# Substitutions in a minibinder designed against the molybdopterin synthase catalytic subunit

Target, molybdopterin synthase catalytic subunit: MDDVKLTTDILSVERAVQTVTDPSCGAVSMFLGTTRDNFDGKKVVRLEYEAYESMAEKQLNKLCIEMRQKWDLHNILIHHRLGLVPVTESSVMIVISSAHRRESLEAVQYCIDQLKATVPIWKKEIYDEGDGCWKANKECSWASKS

Starting binder: DLTLDDVLDLVGIDDDDDDNLEYYLVVMSPPEGERVYLLTVVNKDNGDVRSYILMVDANGNRRLESYPPGVTVRFV

Here is the predicted structure of the unmutated complex.
Amino acid sequence: MDDVKLTTDILSVERAVQTVTDPSCGAVSMFLGTTRDNFDGKKVVRLEYEAYESMAEKQLNKLCIEMRQKWDLHNILIHHRLGLVPVTESSVMIVISSAHRRESLEAVQYCIDQLKATVPIWKKEIYDEGDGCWKANKECSWASKS
Amino acid sequence: DLTLDDVLDLVGIDDDDDDNLEYYLVVMSPPEGERVYLLTVVNKDNGDVRSYILMVDANGNRRLESYPPGVTVRFV
């Protein structure tokens, strides 16, 4: 079963683990993306998540299909939170069950990497001081107009 | 895919009048023709930043989001 969701609700680890657990599986692997209180030495006041929801949902479902082609997986749960996510709360939860640990551990790592690469979810970062602290990260494409 | 010039036109930025602007364009492009463009405009003199998200559906319909100064936008 594949359980993909974009939600404004707080993510429940306990319910997610219960959902993916199966008697045939000896492993449940998880990734949680949590909100830190800093970026580049500045204190983050808040993060707010937005998405192109129809495209994001399609991309998350495709990702489940891709992972099942690469590994023998039982249940896949991918939930991403939208809206305000306070410091220490989780913005994303990936929970995968498998018969043995290697399949779900590898799939979880693949999942978060591909989610960041292909799923149109973005965050608004609002800093305590407010001004002029944008830096290109290594993943940005640079284009200049002359 | 849209070029930087295409995105600037759709956003309404006239680049003729300000030589101190830098433009950064990142595209999220899945296989099926839907696109999300993140345009970041930086003023080199003072470091001010404006961000724009342009969403294009499979039929070519567009939706533009413009963010106020002081809000940094990044893909997750």

All structures and outcomes here are computed predictions, and none has been tested experimentally.

## 1. L4M and G47A

Predicted binding is essentially unchanged by L4M with G47A, and the starting design is retained. In the binder's first helix, L4 rests against target A143, whereas methionine finds no lasting partner. Position 47 only grazes target G132 with either residue. The A143 contact therefore seems dispensable.

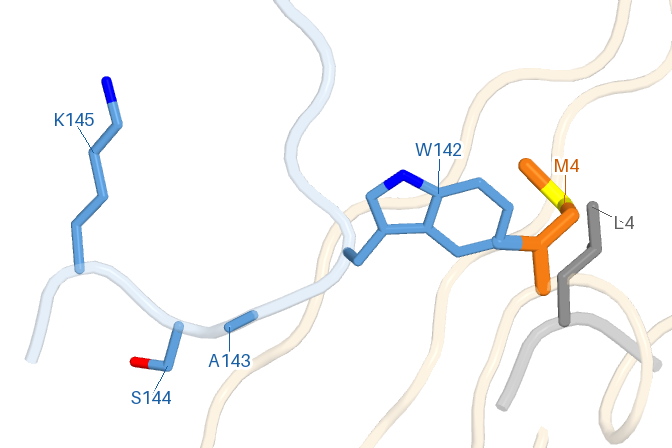
L4M near target W142, A143 and K145, with the old side chain in gray, the new one in orange and target residues in blue. In every panel, a dashed line is a polar contact in that particular model; the text counts only contacts that most of the models share.

## 2. V71I and V73T

The V71I and V73T mutant ranks far worse than the starting design. Binder V71 lies against target K124, and V73, in the last strand, against target W122. The mutant cannot be placed reliably. A polar hydroxyl beside the tryptophan or extra bulk at 71 could be responsible.

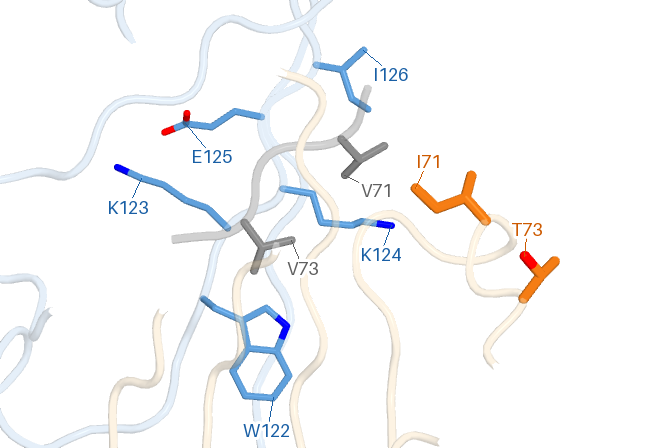
V71I and V73T laid onto the earlier pose, near target W122 and K124.

## 3. M28W and V56Y

M28W with V56Y sharply reduces predicted binding, leaving no trustworthy pose. M28, in the binder's first strand, fits against target A117, T118, V119 and P120, while V56 only brushes target Y52. A rigid indole may not fit where flexible methionine does, although the tyrosine could also contribute.

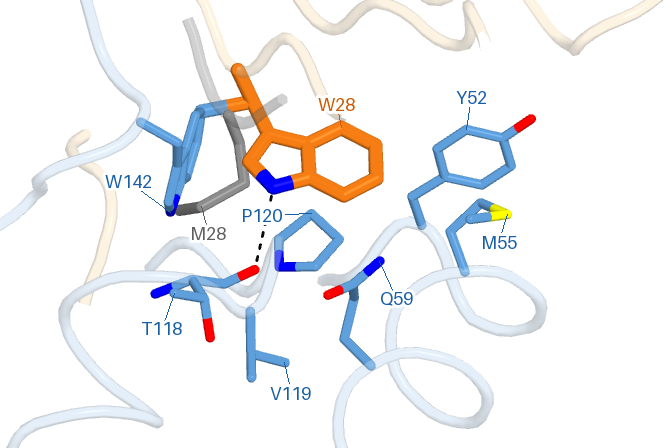
M28W near target M55, T118, V119 and P120.

## 4. D15Y

With D15Y, the design ranks about the same, and the substitution is not kept. The binder loop loses its salt bridge to target K145, and tyrosine makes no steady contact in its place. That charge pair appears to add little, as is common for exposed salt bridges.

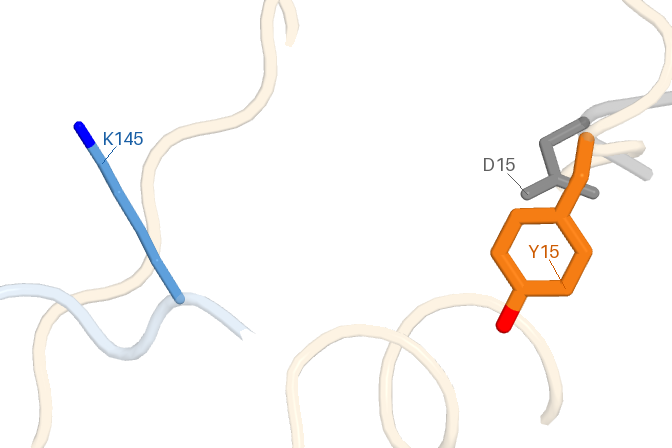
D15Y near target K145.

## 5. M28H and E34Y

Combining M28H and E34Y reduces predicted binding. Histidine hydrogen-bonds to the backbone of target V119 but gives up methionine's packing. Binder Y34 reaches target Q59, P120 and the T118 backbone, at the cost of the glutamate's salt bridge to target K58. Binder P30 and V36 also lose touch with target M55. The losses apparently outweigh the gains.

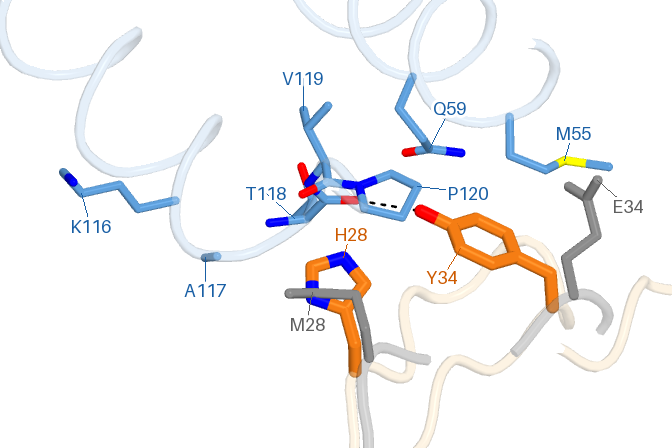
M28H and E34Y near target M55, Q59, T118, V119 and P120.

## 6. M28K and R35A

Predicted binding is improved by M28K with R35A, and this mutant becomes the best design so far. In a shifted pose, binder K28 still lies along target A117 and T118 and adds hydrogen bonds to the backbone of target K116 and V119. Lysine plausibly suits this helix end, where free carbonyls can accept its charged tip. Position 35 hardly meets the target before or after, but the two effects cannot be separated.

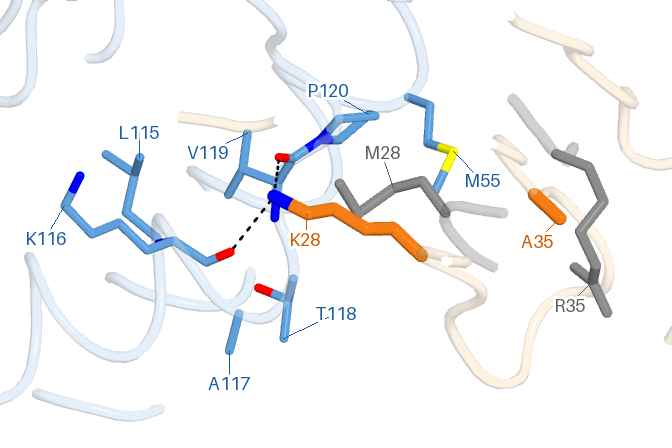
M28K and R35A near target M55 and K116 to P120.

## 7. F75E and V76W

F75E together with V76W ranks far below the best design so far, with no dependable pose. Binder F75 sits against target W122, and the terminal V76 nestles among target Y49, I121 and W122. The pair probably fails to fit because it puts charge on an aromatic surface, bulk in a small site, or both.

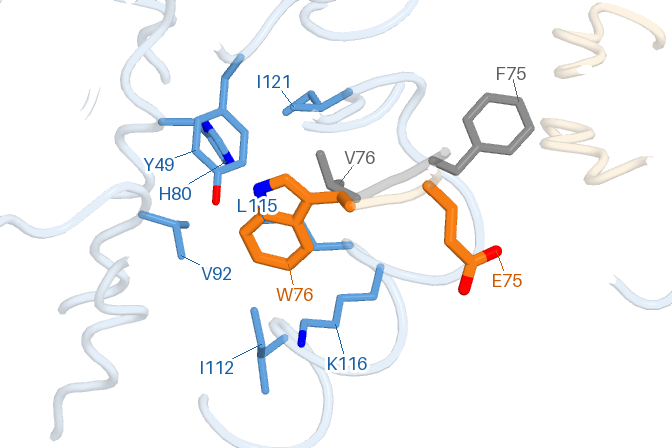
F75E and V76W near target Y49, H80, K116 and I121.

## 8. E34L and P69V

A large reduction in predicted binding follows E34L and P69V, and the binder's position becomes uncertain. Leucine can reproduce neither the hydrogen bond from binder E34 to target Y52 nor its salt bridge to target K58. Binder P69 scarcely reaches target E139, so any cost there more likely involves loop shape.

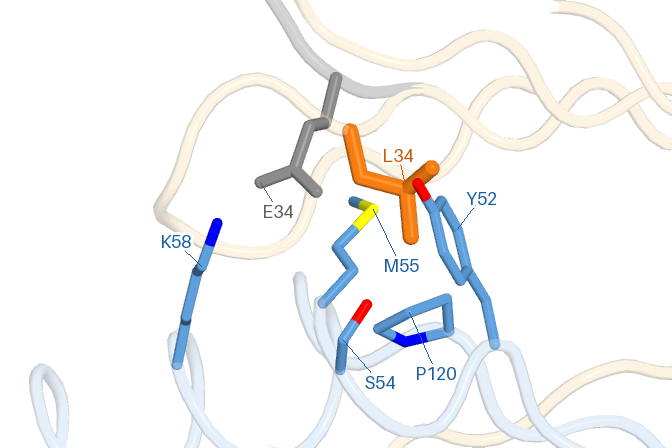
E34L laid onto the earlier pose, near target Y52, M55 and K58.

## 9. K28V and M55W

The mutant carrying K28V and M55W ranks much worse. Valine touches target M55, T118 and P120 but cannot make lysine's hydrogen bonds to the target backbone. At binder position 55, tryptophan keeps contact with target W122 and loses Y52. The pose moves, and new packing elsewhere does not seem to compensate.

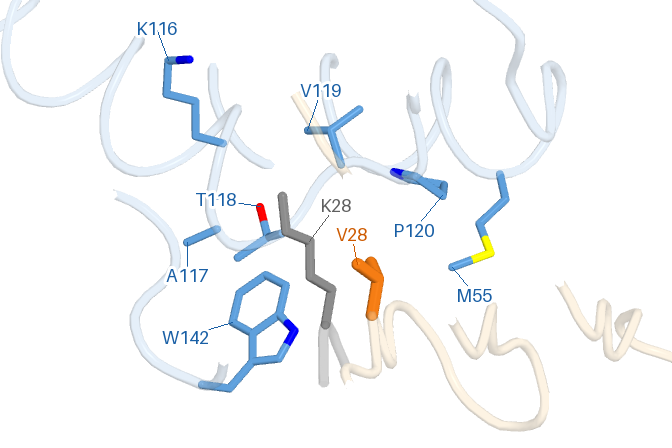
K28V near target M55 and K116 to P120.

## 10. A35S and P69G

A35S with P69G greatly reduces predicted binding and yields no reliable pose. Both binder positions are at the fringe of the interface, so contacts do not explain the result. Exchanging rigid proline for glycine may loosen the loop leading to the last strand.

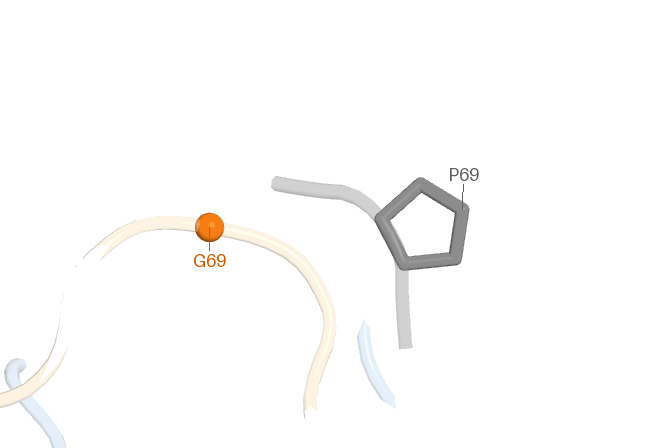
P69G laid onto the earlier pose, with no target residue close enough to be drawn.

## 11. V76E

On its own, V76E ranks worse. The binder's terminal glutamate keeps the backbone pairing with target I121, forms salt bridges to target K116 and K123, and hydrogen-bonds to target H80. However, the pose shifts and valine's packing against target Y49 and W122 disappears. Compact nonpolar contact seems more valuable here than added charge pairs.

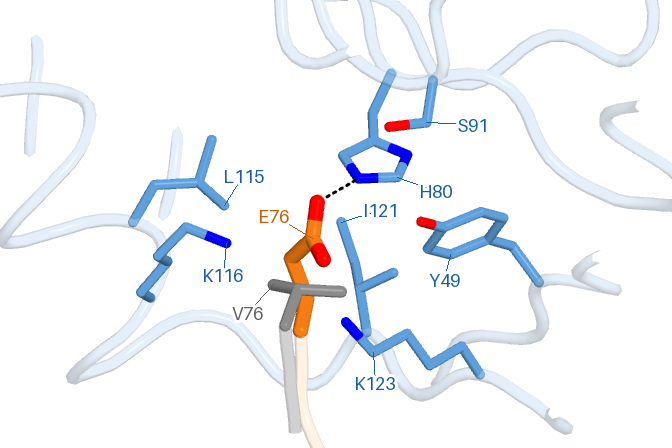
V76E near target Y49, H80, K116, I121 and K123.

## 12. V36L

Predicted binding is reduced by V36L. In the binder's second strand, valine touches target Y52, P120 and W122, and leucine loses Y52. As the pose adjusts, binder K28 loses its hydrogen bond to target V119 while gaining one to A117, and binder M55 leaves target W122. The longer side chain probably pushes a close-fitting surface out of alignment.

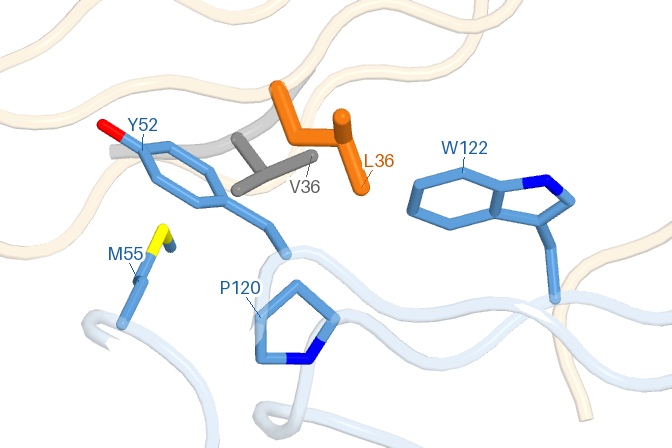
V36L near target Y52, M55, P120 and W122.

## 13. I53M and F75I

With I53M and F75I, the design ranks far worse and has no credible placement. Binder I53 and F75 both contact target W122 from separate strands. The replacements remain hydrophobic, which suggests that shape matters around this tryptophan, though neither is tested alone.

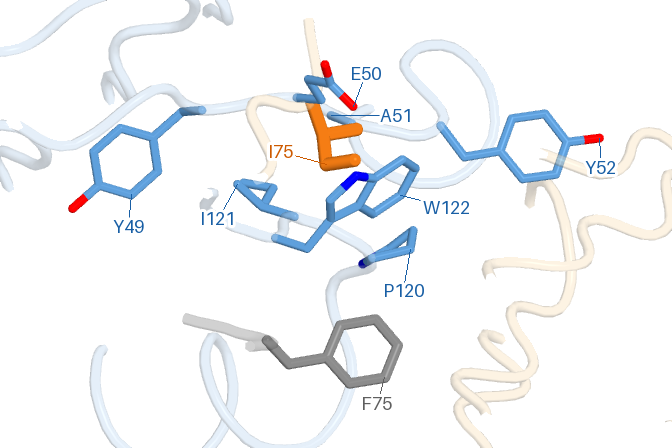
F75I laid onto the earlier pose, near target Y52, P120 and W122.

## 14. Y67N and V73P

Y67N and V73P together reduce predicted binding steeply, and no convincing pose emerges. Binder Y67 hydrogen-bonds to target E50 and W122 and leans on target K124, a reach that asparagine is unlikely to match. Proline at 73 may also distort the binder strand that pairs with the target.

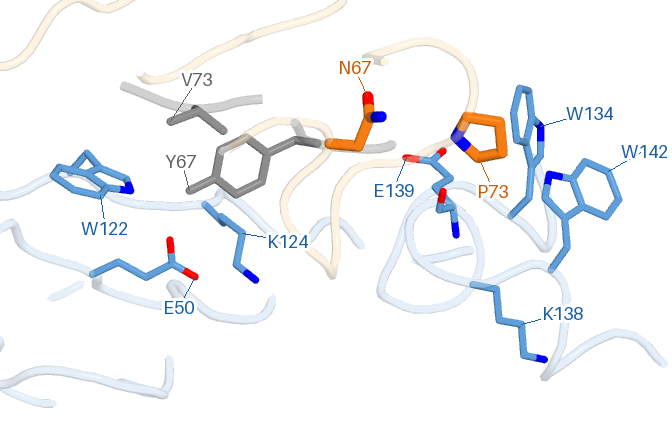
Y67N and V73P laid onto the earlier pose, near target E50, W122 and K124.

## 15. A35G and G70Y

The A35G and G70Y mutant falls far in the ranking and cannot be positioned with confidence. Neither original binder residue has a substantial target contact that would explain this. Glycine at 35 could weaken its strand, or the loop may need glycine's backbone freedom at 70.

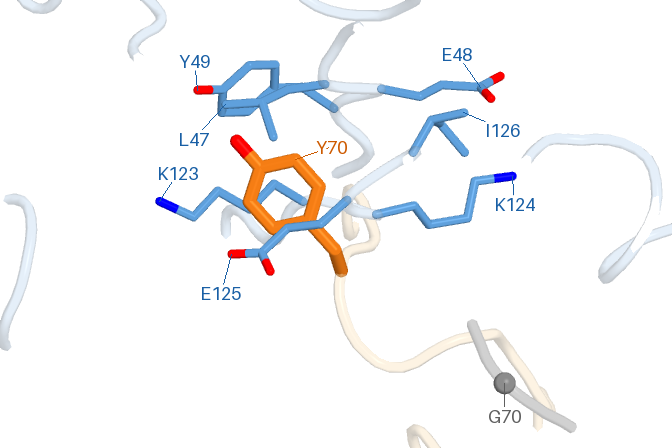
G70Y laid onto the earlier pose, near target K124, E125 and I126.

## 16. E34K and R74H

E34K with R74H ranks worse, and the pose shifts. Binder K34 stays against target M55 but loses the hydrogen bond to Y52 and brings a like charge near target K58. Binder H74 keeps the backbone pairing with target K123 but lacks arginine's salt bridge to target E125. Either loss of charge complementarity could account for the decline.

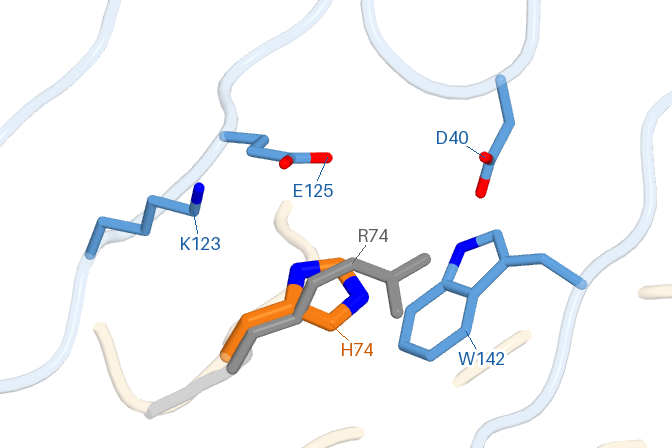
R74H near target D40, K123, E125 and W142.

## 17. K28E and F75L

Predicted binding is strongly reduced with K28E and F75L, which leave the pose unresolved. Glutamate cannot donate the hydrogen bonds that binder K28 makes to the backbone of target K116 and V119, and may be repelled by those carbonyls. Leucine also removes the binder's aromatic ring from beside target W122.

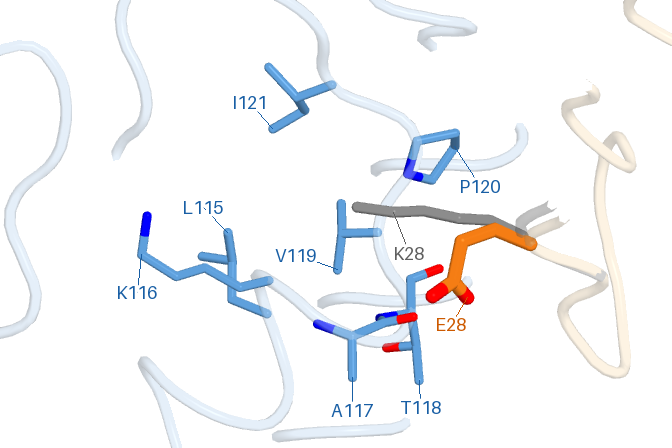
K28E laid onto the earlier pose, near target K116 to P120.

## 18. T72P

The single substitution T72P improves predicted binding and gives a new best design so far. Binder T72 contributes only a backbone hydrogen bond with target E125. Proline keeps that bond and adds contact with target Y127, W134 and W142. Its nonpolar ring probably suits these aromatics and may stiffen the loop. Binder G47 also gains a backbone bond with target A136, and binder D48 a salt bridge with target K135, although the K28 bond to target V119 is lost.

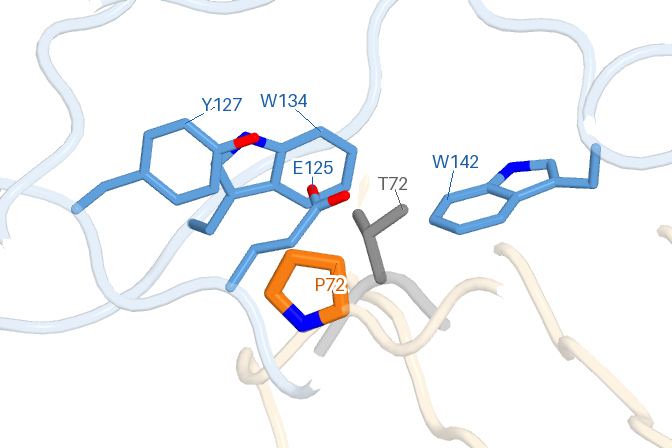
T72P near target E125, Y127, W134 and W142.

## 19. V71T and R74S

Adding V71T and R74S to the T72P design reduces predicted binding. Binder T71 touches target K124 as valine does. Binder S74 keeps the backbone pairing with target K123 and adds a hydrogen bond to it, but loses arginine's salt bridges to target D40 and E125 and its packing on W142. These losses are the likelier cause, although the substitutions are not separated.

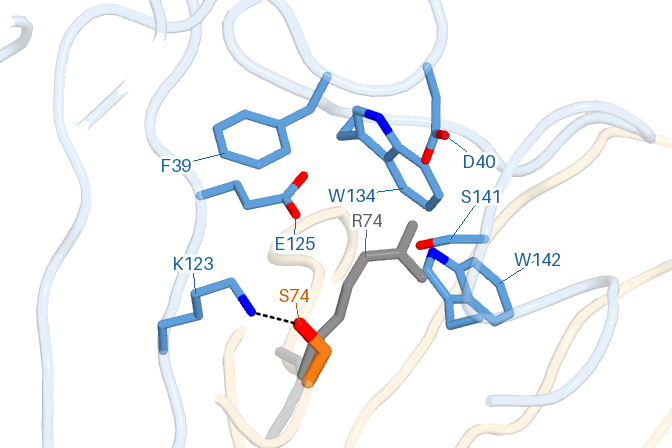
R74S near target D40, K123, E125 and W142.

## What the predictions favor

The best design overall carries M28K, R35A and T72P. It ranks better than the starting design, and its interface is predicted with confidence.

Final binder: DLTLDDVLDLVGIDDDDDDNLEYYLVVKSPPEGEAVYLLTVVNKDNGDVRSYILMVDANGNRRLESYPPGVPVRFV

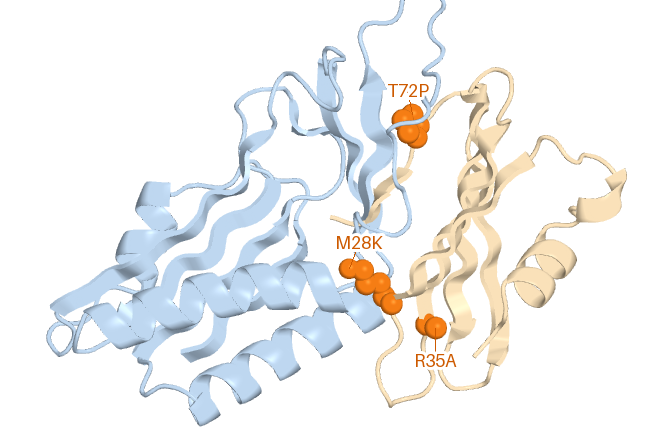
The final complex, with the target in pale blue, the binder in pale orange and side chains that differ from the start as orange spheres.

The predictions favor a binder whose last strand and flanking residues pair, through positions 72, 74 and 76, with the backbone of target E125, K123 and I121. Around target Y52, P120 and W122, they favor closely fitted nonpolar side chains: binder V36, I53, M55, V73 and F75, with Y67 supplying hydrogen bonds and V76 meeting target Y49. Proline at 72 suits the aromatic cluster of target Y127, W134 and W142.

The preferred charged residues are lysine at binder 28 for the target backbone near K116, glutamate at 34 for target K58, and arginine at 74 for target D40 and E125. Peripheral contacts with target A143 and K145 appear optional.

Single substitutions argue against leucine at binder 36 and glutamate at 76. Paired substitutions give less certain grounds to avoid reshaping the side chains around target W122, removing the favored charges, or replacing binder P69 and G70.